# Substitutions in an antibody Fv against a Tubulinosematidae dUTPase

The binder covers a patch of strands and loops on deoxyuridine 5'-triphosphate nucleotidohydrolase from Tubulinosematidae. This surface mixes acidic and polar side chains with prolines, a tyrosine and a lysine.

Target sequence: MVFKISKDCPTIKSIELVNGEYEIYANEDKTIEPDTQGKISTGIRMEFPNDYFAFINFKNDSVQTLAGVVDSDYRGELIVMLYNHSDKPFTFKRHEKCATITFHAIKHKMMVEKFE

Starting Fv: VH: EVQLQESGPSLVKPSQTLSLTCSVTGDSVSLDQWSWIRKFPGNKLEYMGYINFLGIIRYHPSLKSRISITRDTSKNQHYLQLSSVTTEDTATYYCANLVNDYWGEGTLVTVSA VL: DIVLTQSPATLSVTPGDSVSLSCRASQSVGNALHWYQQKSHESPRLLIKYATTLQSGIPSRFSGSGSGTDFTLSINSVETEDFGMYFCQQRYTYIPTFGGGTKLEIK

Computed backbone of the complex, before any changes:
Amino acid sequence: MVFKISKDCPTIKSIELVNGEYEIYANEDKTIEPDTQGKISTGIRMEFPNDYFAFINFKNDSVQTLAGVVDSDYRGELIVMLYNHSDKPFTFKRHEKCATITFHAIKHKMMVEKFE
Amino acid sequence: EVQLQESGPSLVKPSQTLSLTCSVTGDSVSLDQWSWIRKFPGNKLEYMGYINFLGIIRYHPSLKSRISITRDTSKNQHYLQLSSVTTEDTATYYCANLVNDYWGEGTLVTVSA
Amino acid sequence: DIVLTQSPATLSVTPGDSVSLSCRASQSVGNALHWYQQKSHESPRLLIKYATTLQSGIPSRFSGSGSGTDFTLSINSVETEDFGMYFCQQRYTYIPTFGGGTKLEIK
Repeated sequence: MVFKISKDCPTIKSIELVNGEYEIYANEDKTIEPDTQGKISTGIRMEFPNDYFAFINFKNDSVQTLAGVVDSDYRGELIVMLYNHSDKPFTFKRHEKCATITFHAIKHKMMVEKFE
Repeated sequence: EVQLQESGPSLVKPSQTLSLTCSVTGDSVSLDQWSWIRKFPGNKLEYMGYINFLGIIRYHPSLKSRISITRDTSKNQHYLQLSSVTTEDTATYYCANLVNDYWGEGTLVTVSA
Repeated sequence: DIVLTQSPATLSVTPGDSVSLSCRASQSVGNALHWYQQKSHESPRLLIKYATTLQSGIPSRFSGSGSGTDFTLSINSVETEDFGMYFCQQRYTYIPTFGGGTKLEIK
């Protein structure tokens, strides 16, 4: 079982294992305005087995993740989608933690269509 | 390419309700916020309010008792209603998405007896 | 409401001059201040976001500086297409506010 990561360039802060969780870091300064969503570039791409999915999560008093599921066949840059539910702009600095990622095994069950 | 277009009557009588429609066309994208902004004679801009993709609505406090912003996502349209208008509501009205810097062409609404 | 005071109200220049436009906020807005240009019969156009970030497609002769309450839009070597109105806008609070504008006109 091999989980692979790659960086778009050498200055990207790579995923780090911190206290049992993989941390993902912003690759840009990004401000998310009140009542808006934002995309945080990470410069990271991943490969992992097709019997897993990845879950991206971040939450504090100001922002939280949107649409955190990453399929195993996704090969694009990992983008962290966040919503600012607070009344102030929220800023991530480049190389600041912007999410955690966890990997989850999928147990496939046989689905049988029934006709009535 | 996203395009925004305001439509509605160009003349409204005092005490009536001003009603405008913003139609969004082109590459349809669910964007964060849809705003209404007006420009008075003399080049003063006023942000009136917004509705976001979650349906959260916020209004300028000075307009709160008279303004309504709604949407119809199936038509890709947003609506402005401003009740009890006076001649001081004469302005060019814009719909906009400020996050992506999309603006309509603006529509002049004159409030006159 | 956060009041934005722009100065001067009118700025008359010859093409090729370099100019600075001021925007002062009644309270701190951090870096959540944006600059717009509006020419006659056109909609506003974003020039600078978050005090200093040049919007994609805007010429590099435009720049922004400042934070907190005092902000400046600079135009290095004004071109004929630059004449028009300039507005600052704060987006620090849910409801943005605009400055009163500076008219940039040919001398």

Residues are numbered sequentially along each chain, not by an antibody convention. All structures and binding changes here are computed, and none has been confirmed by measurement. Each variant is built on and compared with the current lead, initially the starting Fv.

## Heavy-chain Gln33Met

Q: Does heavy-chain Gln33Met disrupt association with the target?

A: Yes, association is predicted to suffer. In CDR-H1, Gln33 hydrogen-bonds to the backbone of target Pro34 and Asp35 and rests against Thr36. Methionine's side chain cannot donate those bonds, which may explain why the variant finds no reliable pose.

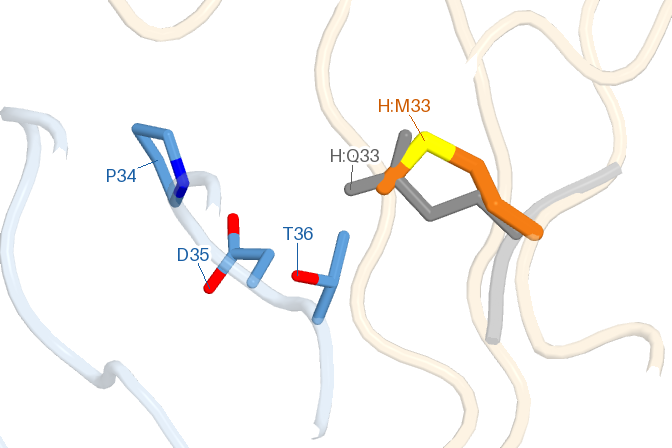
Heavy-chain Gln33Met beside target Pro34, Asp35 and Thr36, with the old side chain gray, the new one orange and target residues blue. In every panel, a dashed line is a polar contact in that particular model; the text counts only contacts that most of the models share.

## Heavy-chain Gln33Arg

Q: Does heavy-chain Gln33Arg weaken or strengthen association?

A: It strengthens predicted association and becomes the current lead. Arginine keeps the contacts with target Pro34 and Thr36 but trades the Asp35 backbone bond for a salt bridge with Glu33. That charge pairing probably outweighs the lost bond and light-chain Tyr92's lost contact with target Pro89.

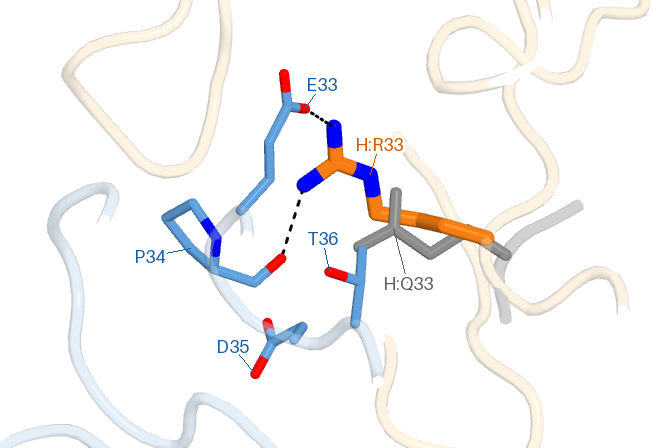
Heavy-chain Gln33Arg with target Glu33, Pro34, Asp35 and Thr36.

## Heavy-chain Leu54Phe + Arg58Ile and light-chain Tyr94Trp

Q: Is binding gained or reduced with these substitutions?

A: Predicted binding is greatly reduced. In the current lead, heavy-chain Leu54 lies against target Tyr83 and heavy-chain Arg58 pairs with Asp35. Light-chain Tyr94, in CDR-L3, touches target Pro34, Asp35, Ser86 and Asp87 and bonds to the Asp87 backbone. The variant has no dependable pose. Lost charge and added bulk are both plausible causes.

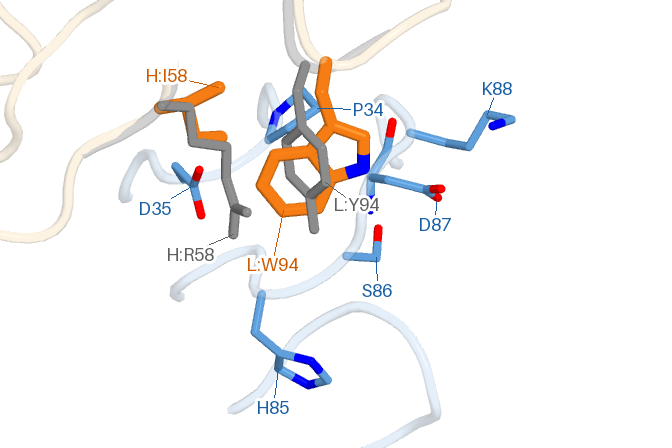
Light-chain Tyr94Trp and heavy-chain Arg58Ile, overlaid on the earlier pose, with target Pro34, Asp35 and His85 through Lys88.

## Heavy-chain Ser30Ala + Leu31Glu and light-chain Tyr94Arg

Q: Do these substitutions weaken the interaction?

A: No, the modelled interaction tightens, and all three pass into the current lead. Light-chain Arg94 still touches target Pro34 and Asp87, adds a salt bridge with Asp35, and bonds to the backbone of His85 instead of Asp87. Neither new heavy-chain residue makes a lasting contact, and heavy-chain Asp32 lets go of target Gln37. The salt bridge is an attractive explanation, but this variant alone cannot assign credit.

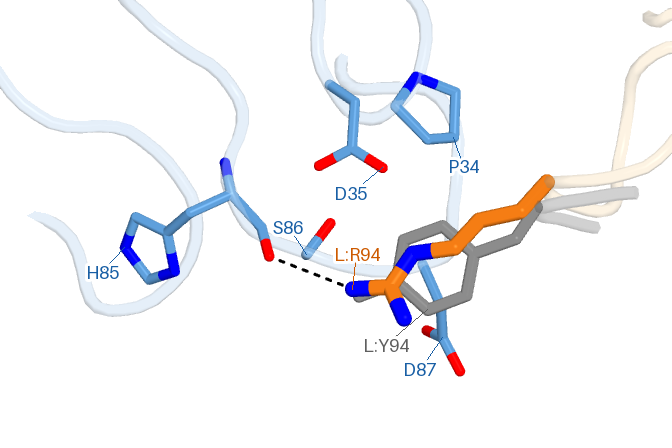
Light-chain Tyr94Arg with target Pro34, Asp35, His85, Ser86 and Asp87.

## Heavy-chain Arg58Trp

Q: Does heavy-chain Arg58Trp disrupt association?

A: Yes, computed association is weaker. This CDR-H2 position loses its salt bridge with target Asp35, and tryptophan finds no steady contact in exchange. Light-chain Arg94 gains a backbone bond with target Asp87 but leaves Pro34. Aromatic bulk seems a poor replacement for charge here.

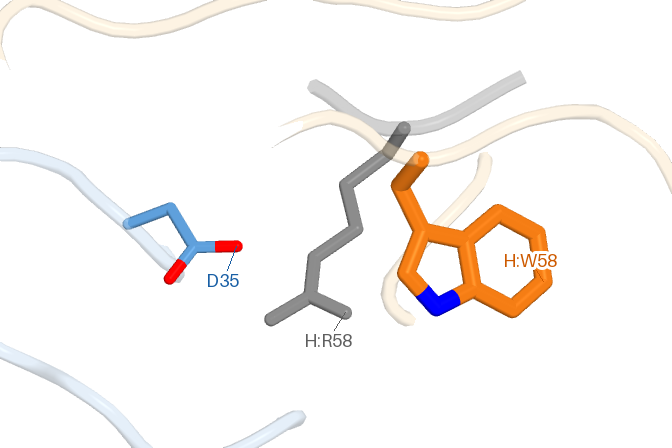
Heavy-chain Arg58Trp with target Asp35.

## Heavy-chain Arg33Met + Tyr50His + Asn52Asp

Q: Does this combination weaken or strengthen association?

A: It weakens predicted association. Met33 lies against target Asp35 and Thr36, without arginine's Glu33 salt bridge or Pro34 bond. His50 keeps tyrosine's hydrogen bond to target Asp35 but not its packing. Asp52 still bonds to target Tyr83, yet loses the Asp35 backbone bond and brings a negative charge near that aspartate. Poorer charge matching probably outweighs the contacts gained elsewhere, though no substitution is isolated.

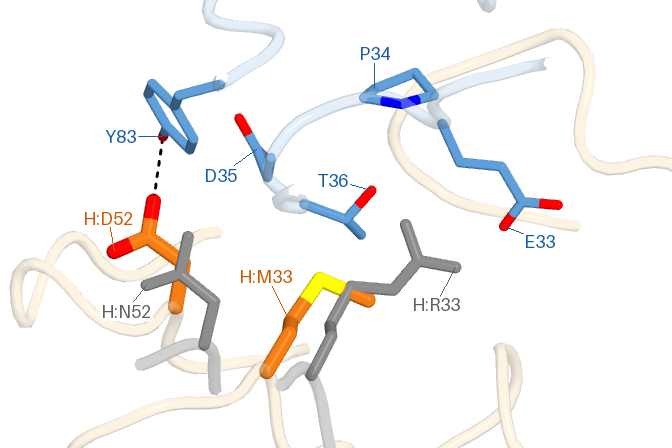
Heavy-chain Arg33Met and Asn52Asp with target Glu33 through Thr36 and Tyr83.

## Heavy-chain Arg58Leu and light-chain Tyr50Glu + Arg94Tyr

Q: Is binding gained or reduced with these substitutions?

A: Predicted binding falls sharply. Both arginines that pair with target Asp35 are gone, and glutamate replaces a tyrosine that touches target Thr31 and hydrogen-bonds to Glu33. No trustworthy pose emerges, plausibly because the binder turns more negative against an acidic surface.

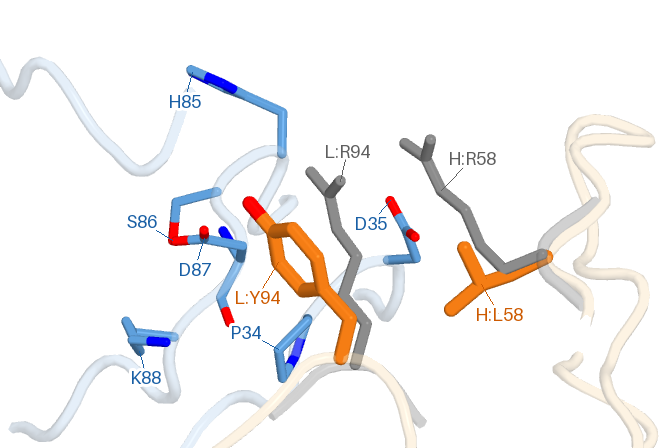
Light-chain Arg94Tyr and heavy-chain Arg58Leu, overlaid on the earlier pose, with target Pro34, Asp35 and His85 through Lys88.

## Light-chain Arg94Asp

Q: Does light-chain Arg94Asp weaken the interaction?

A: Yes, the predicted interaction is much weaker. Arginine sits by target Asp35 and Asp87, so aspartate would likely replace attraction with repulsion. The model cannot place this variant with confidence.

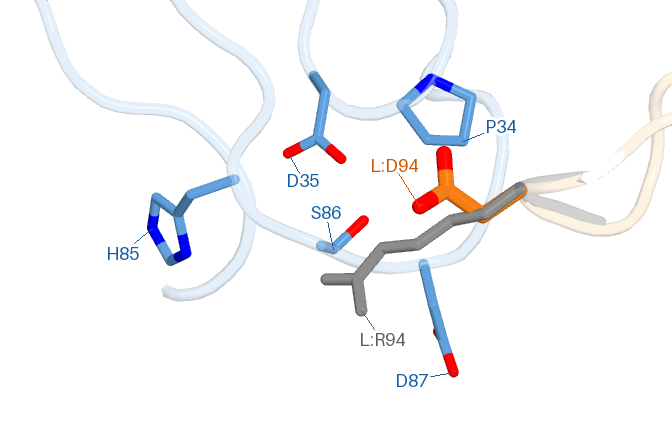
Light-chain Arg94Asp, overlaid on the earlier pose, with target Pro34, Asp35 and His85 through Asp87.

## Heavy-chain Arg33Gln

Q: Does heavy-chain Arg33Gln disrupt association?

A: Yes, the reversion lowers predicted association. Glutamine again bonds to the backbone of target Pro34 and Asp35, but the Glu33 salt bridge disappears. Light-chain Tyr50 now packs against that glutamate, apparently without compensating.

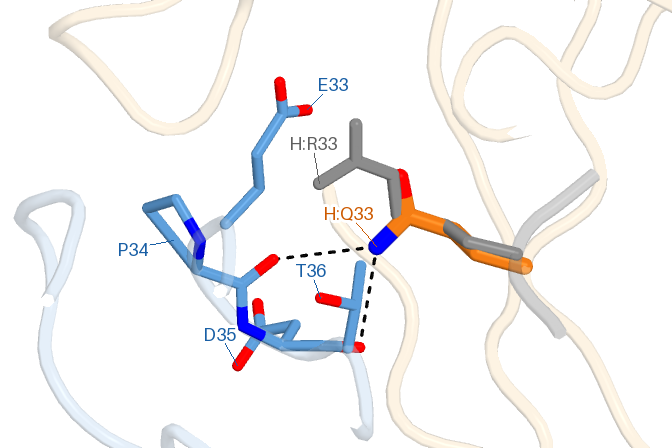
Heavy-chain Arg33Gln with target Glu33, Pro34, Asp35 and Thr36.

## Light-chain Gly30Asp

Q: Does light-chain Gly30Asp weaken or strengthen association?

A: Neither, by prediction. This CDR-L1 position has no lasting target contact with either residue, so the added charge is probably too distant to matter.

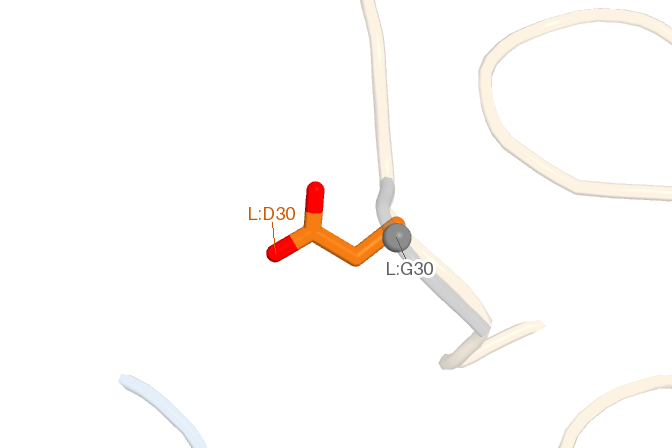
Light-chain Gly30Asp, with no target residue near enough to draw.

## Heavy-chain Ile56Thr

Q: Is binding gained or reduced with heavy-chain Ile56Thr?

A: Neither; computed binding is about the same. Both side chains only graze target Asp35 and Tyr83, which suggests that this edge of CDR-H2 tolerates a smaller, more polar residue.

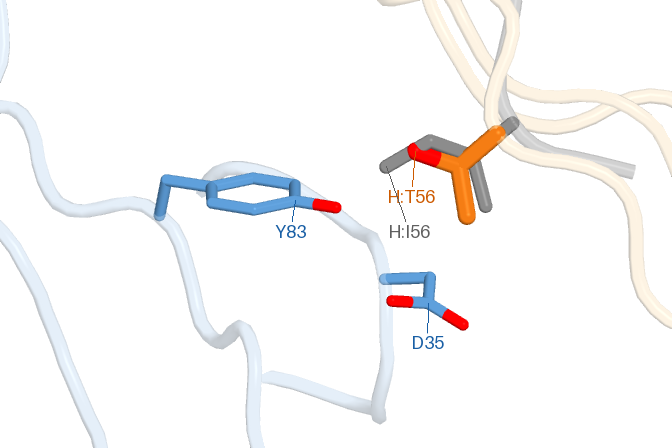
Heavy-chain Ile56Thr with target Asp35 and Tyr83.

## Light-chain Arg94Lys

Q: Does light-chain Arg94Lys weaken the interaction?

A: Yes, it weakens the modelled interaction. Lysine still touches target Pro34 and Asp87, but its salt bridge goes to Asp87 rather than Asp35, and the His85 backbone bond is lost. New heavy-chain packing elsewhere does not make up for it. Positive charge alone seems insufficient; arginine's broad guanidinium group may be what reaches both partners.

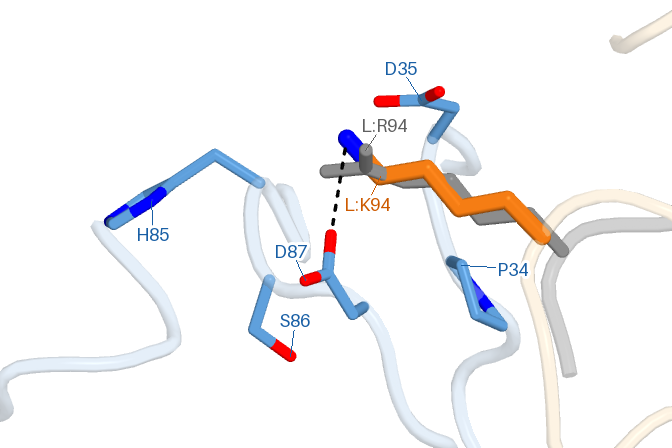
Light-chain Arg94Lys with target Pro34, Asp35 and His85 through Asp87.

## Light-chain Arg94Tyr

Q: Does light-chain Arg94Tyr disrupt association?

A: Yes, predicted association declines. Tyrosine recovers its original contacts but forms no salt bridge with target Asp35. Heavy-chain Phe53 gains a contact with target Thr36, while heavy-chain Asn52 loses its bond to Tyr83. Because this reversion leaves heavy-chain Ala30 and Glu31 in place, it supports crediting arginine for the earlier combined gain.

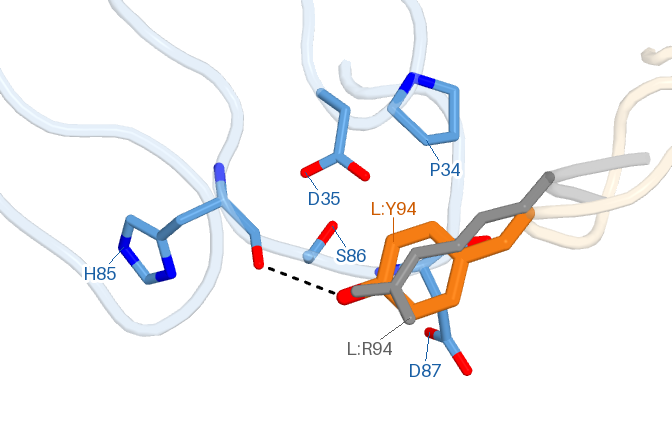
Light-chain Arg94Tyr with target Pro34, Asp35 and His85 through Asp87.

## Light-chain Tyr50Trp

Q: Does light-chain Tyr50Trp weaken or strengthen association?

A: It strengthens predicted association and becomes the current lead. This CDR-L2 position gives up its hydrogen bond to target Glu33, but the larger ring spreads from Thr31 across Glu33 and Pro89. The broader packing probably repays the lost bond, especially as heavy-chain Arg33 and light-chain Arg91 still pair with the glutamate.

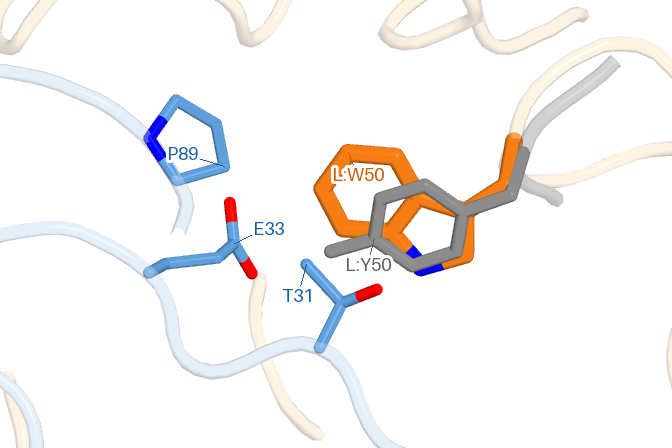
Light-chain Tyr50Trp with target Thr31, Glu33 and Pro89.

## Light-chain Tyr92Arg

Q: Is binding gained or reduced with light-chain Tyr92Arg?

A: Neither; predicted binding hardly moves, and the current lead stays. Arginine rests against target Lys88 as tyrosine does, now with like charges close together. The contacts do not show why this costs so little.

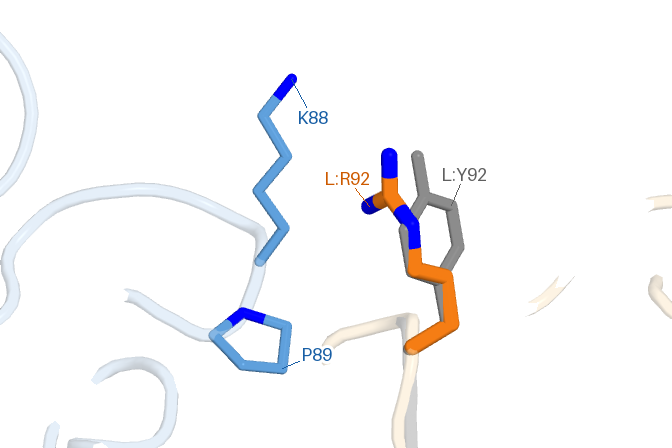
Light-chain Tyr92Arg with target Lys88 and Pro89.

## The resulting design

The best design carries heavy-chain Ser30Ala + Leu31Glu + Gln33Arg and light-chain Tyr50Trp + Tyr94Arg. It is predicted to bind far better than the starting Fv, with moderate confidence in the modelled interface.

Final Fv: VH: EVQLQESGPSLVKPSQTLSLTCSVTGDSVAEDRWSWIRKFPGNKLEYMGYINFLGIIRYHPSLKSRISITRDTSKNQHYLQLSSVTTEDTATYYCANLVNDYWGEGTLVTVSA VL: DIVLTQSPATLSVTPGDSVSLSCRASQSVGNALHWYQQKSHESPRLLIKWATTLQSGIPSRFSGSGSGTDFTLSINSVETEDFGMYFCQQRYTRIPTFGGGTKLEIK

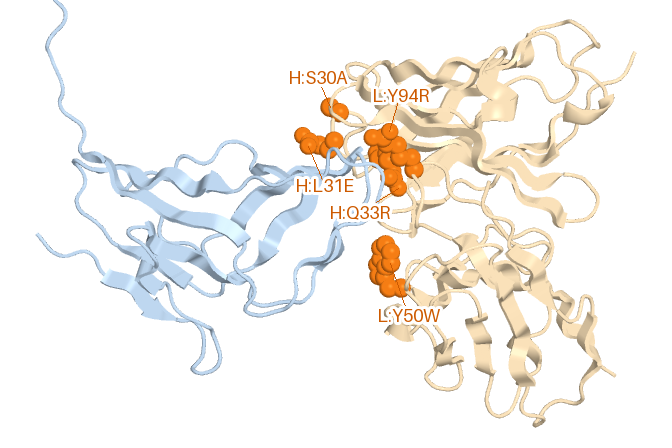
The whole final complex, with the target pale blue, the binder pale orange and side chains that differ from the start as orange spheres.

## What this target wants from a binder

The predictions favor arginines around the target's acidic pair: heavy-chain Arg33 and light-chain Arg91 at Glu33, and heavy-chain Arg58 and light-chain Arg94 at Asp35. They also favor a broad aromatic ring at light-chain 50, covering target Thr31, Glu33 and Pro89.

Heavy-chain Tyr50 and Asn52 supply hydrogen bonds to target Asp35, while heavy-chain Phe53 and Leu54 cover Tyr83. None of these, nor light-chain Arg91, is tested alone. Light-chain 30 and 92 and heavy-chain 56 tolerate the substitutions tried.

The predictions argue against neutral replacements for the tested arginines, against lysine at light-chain 94, and especially against an acidic side chain there, facing target Asp35 and Asp87.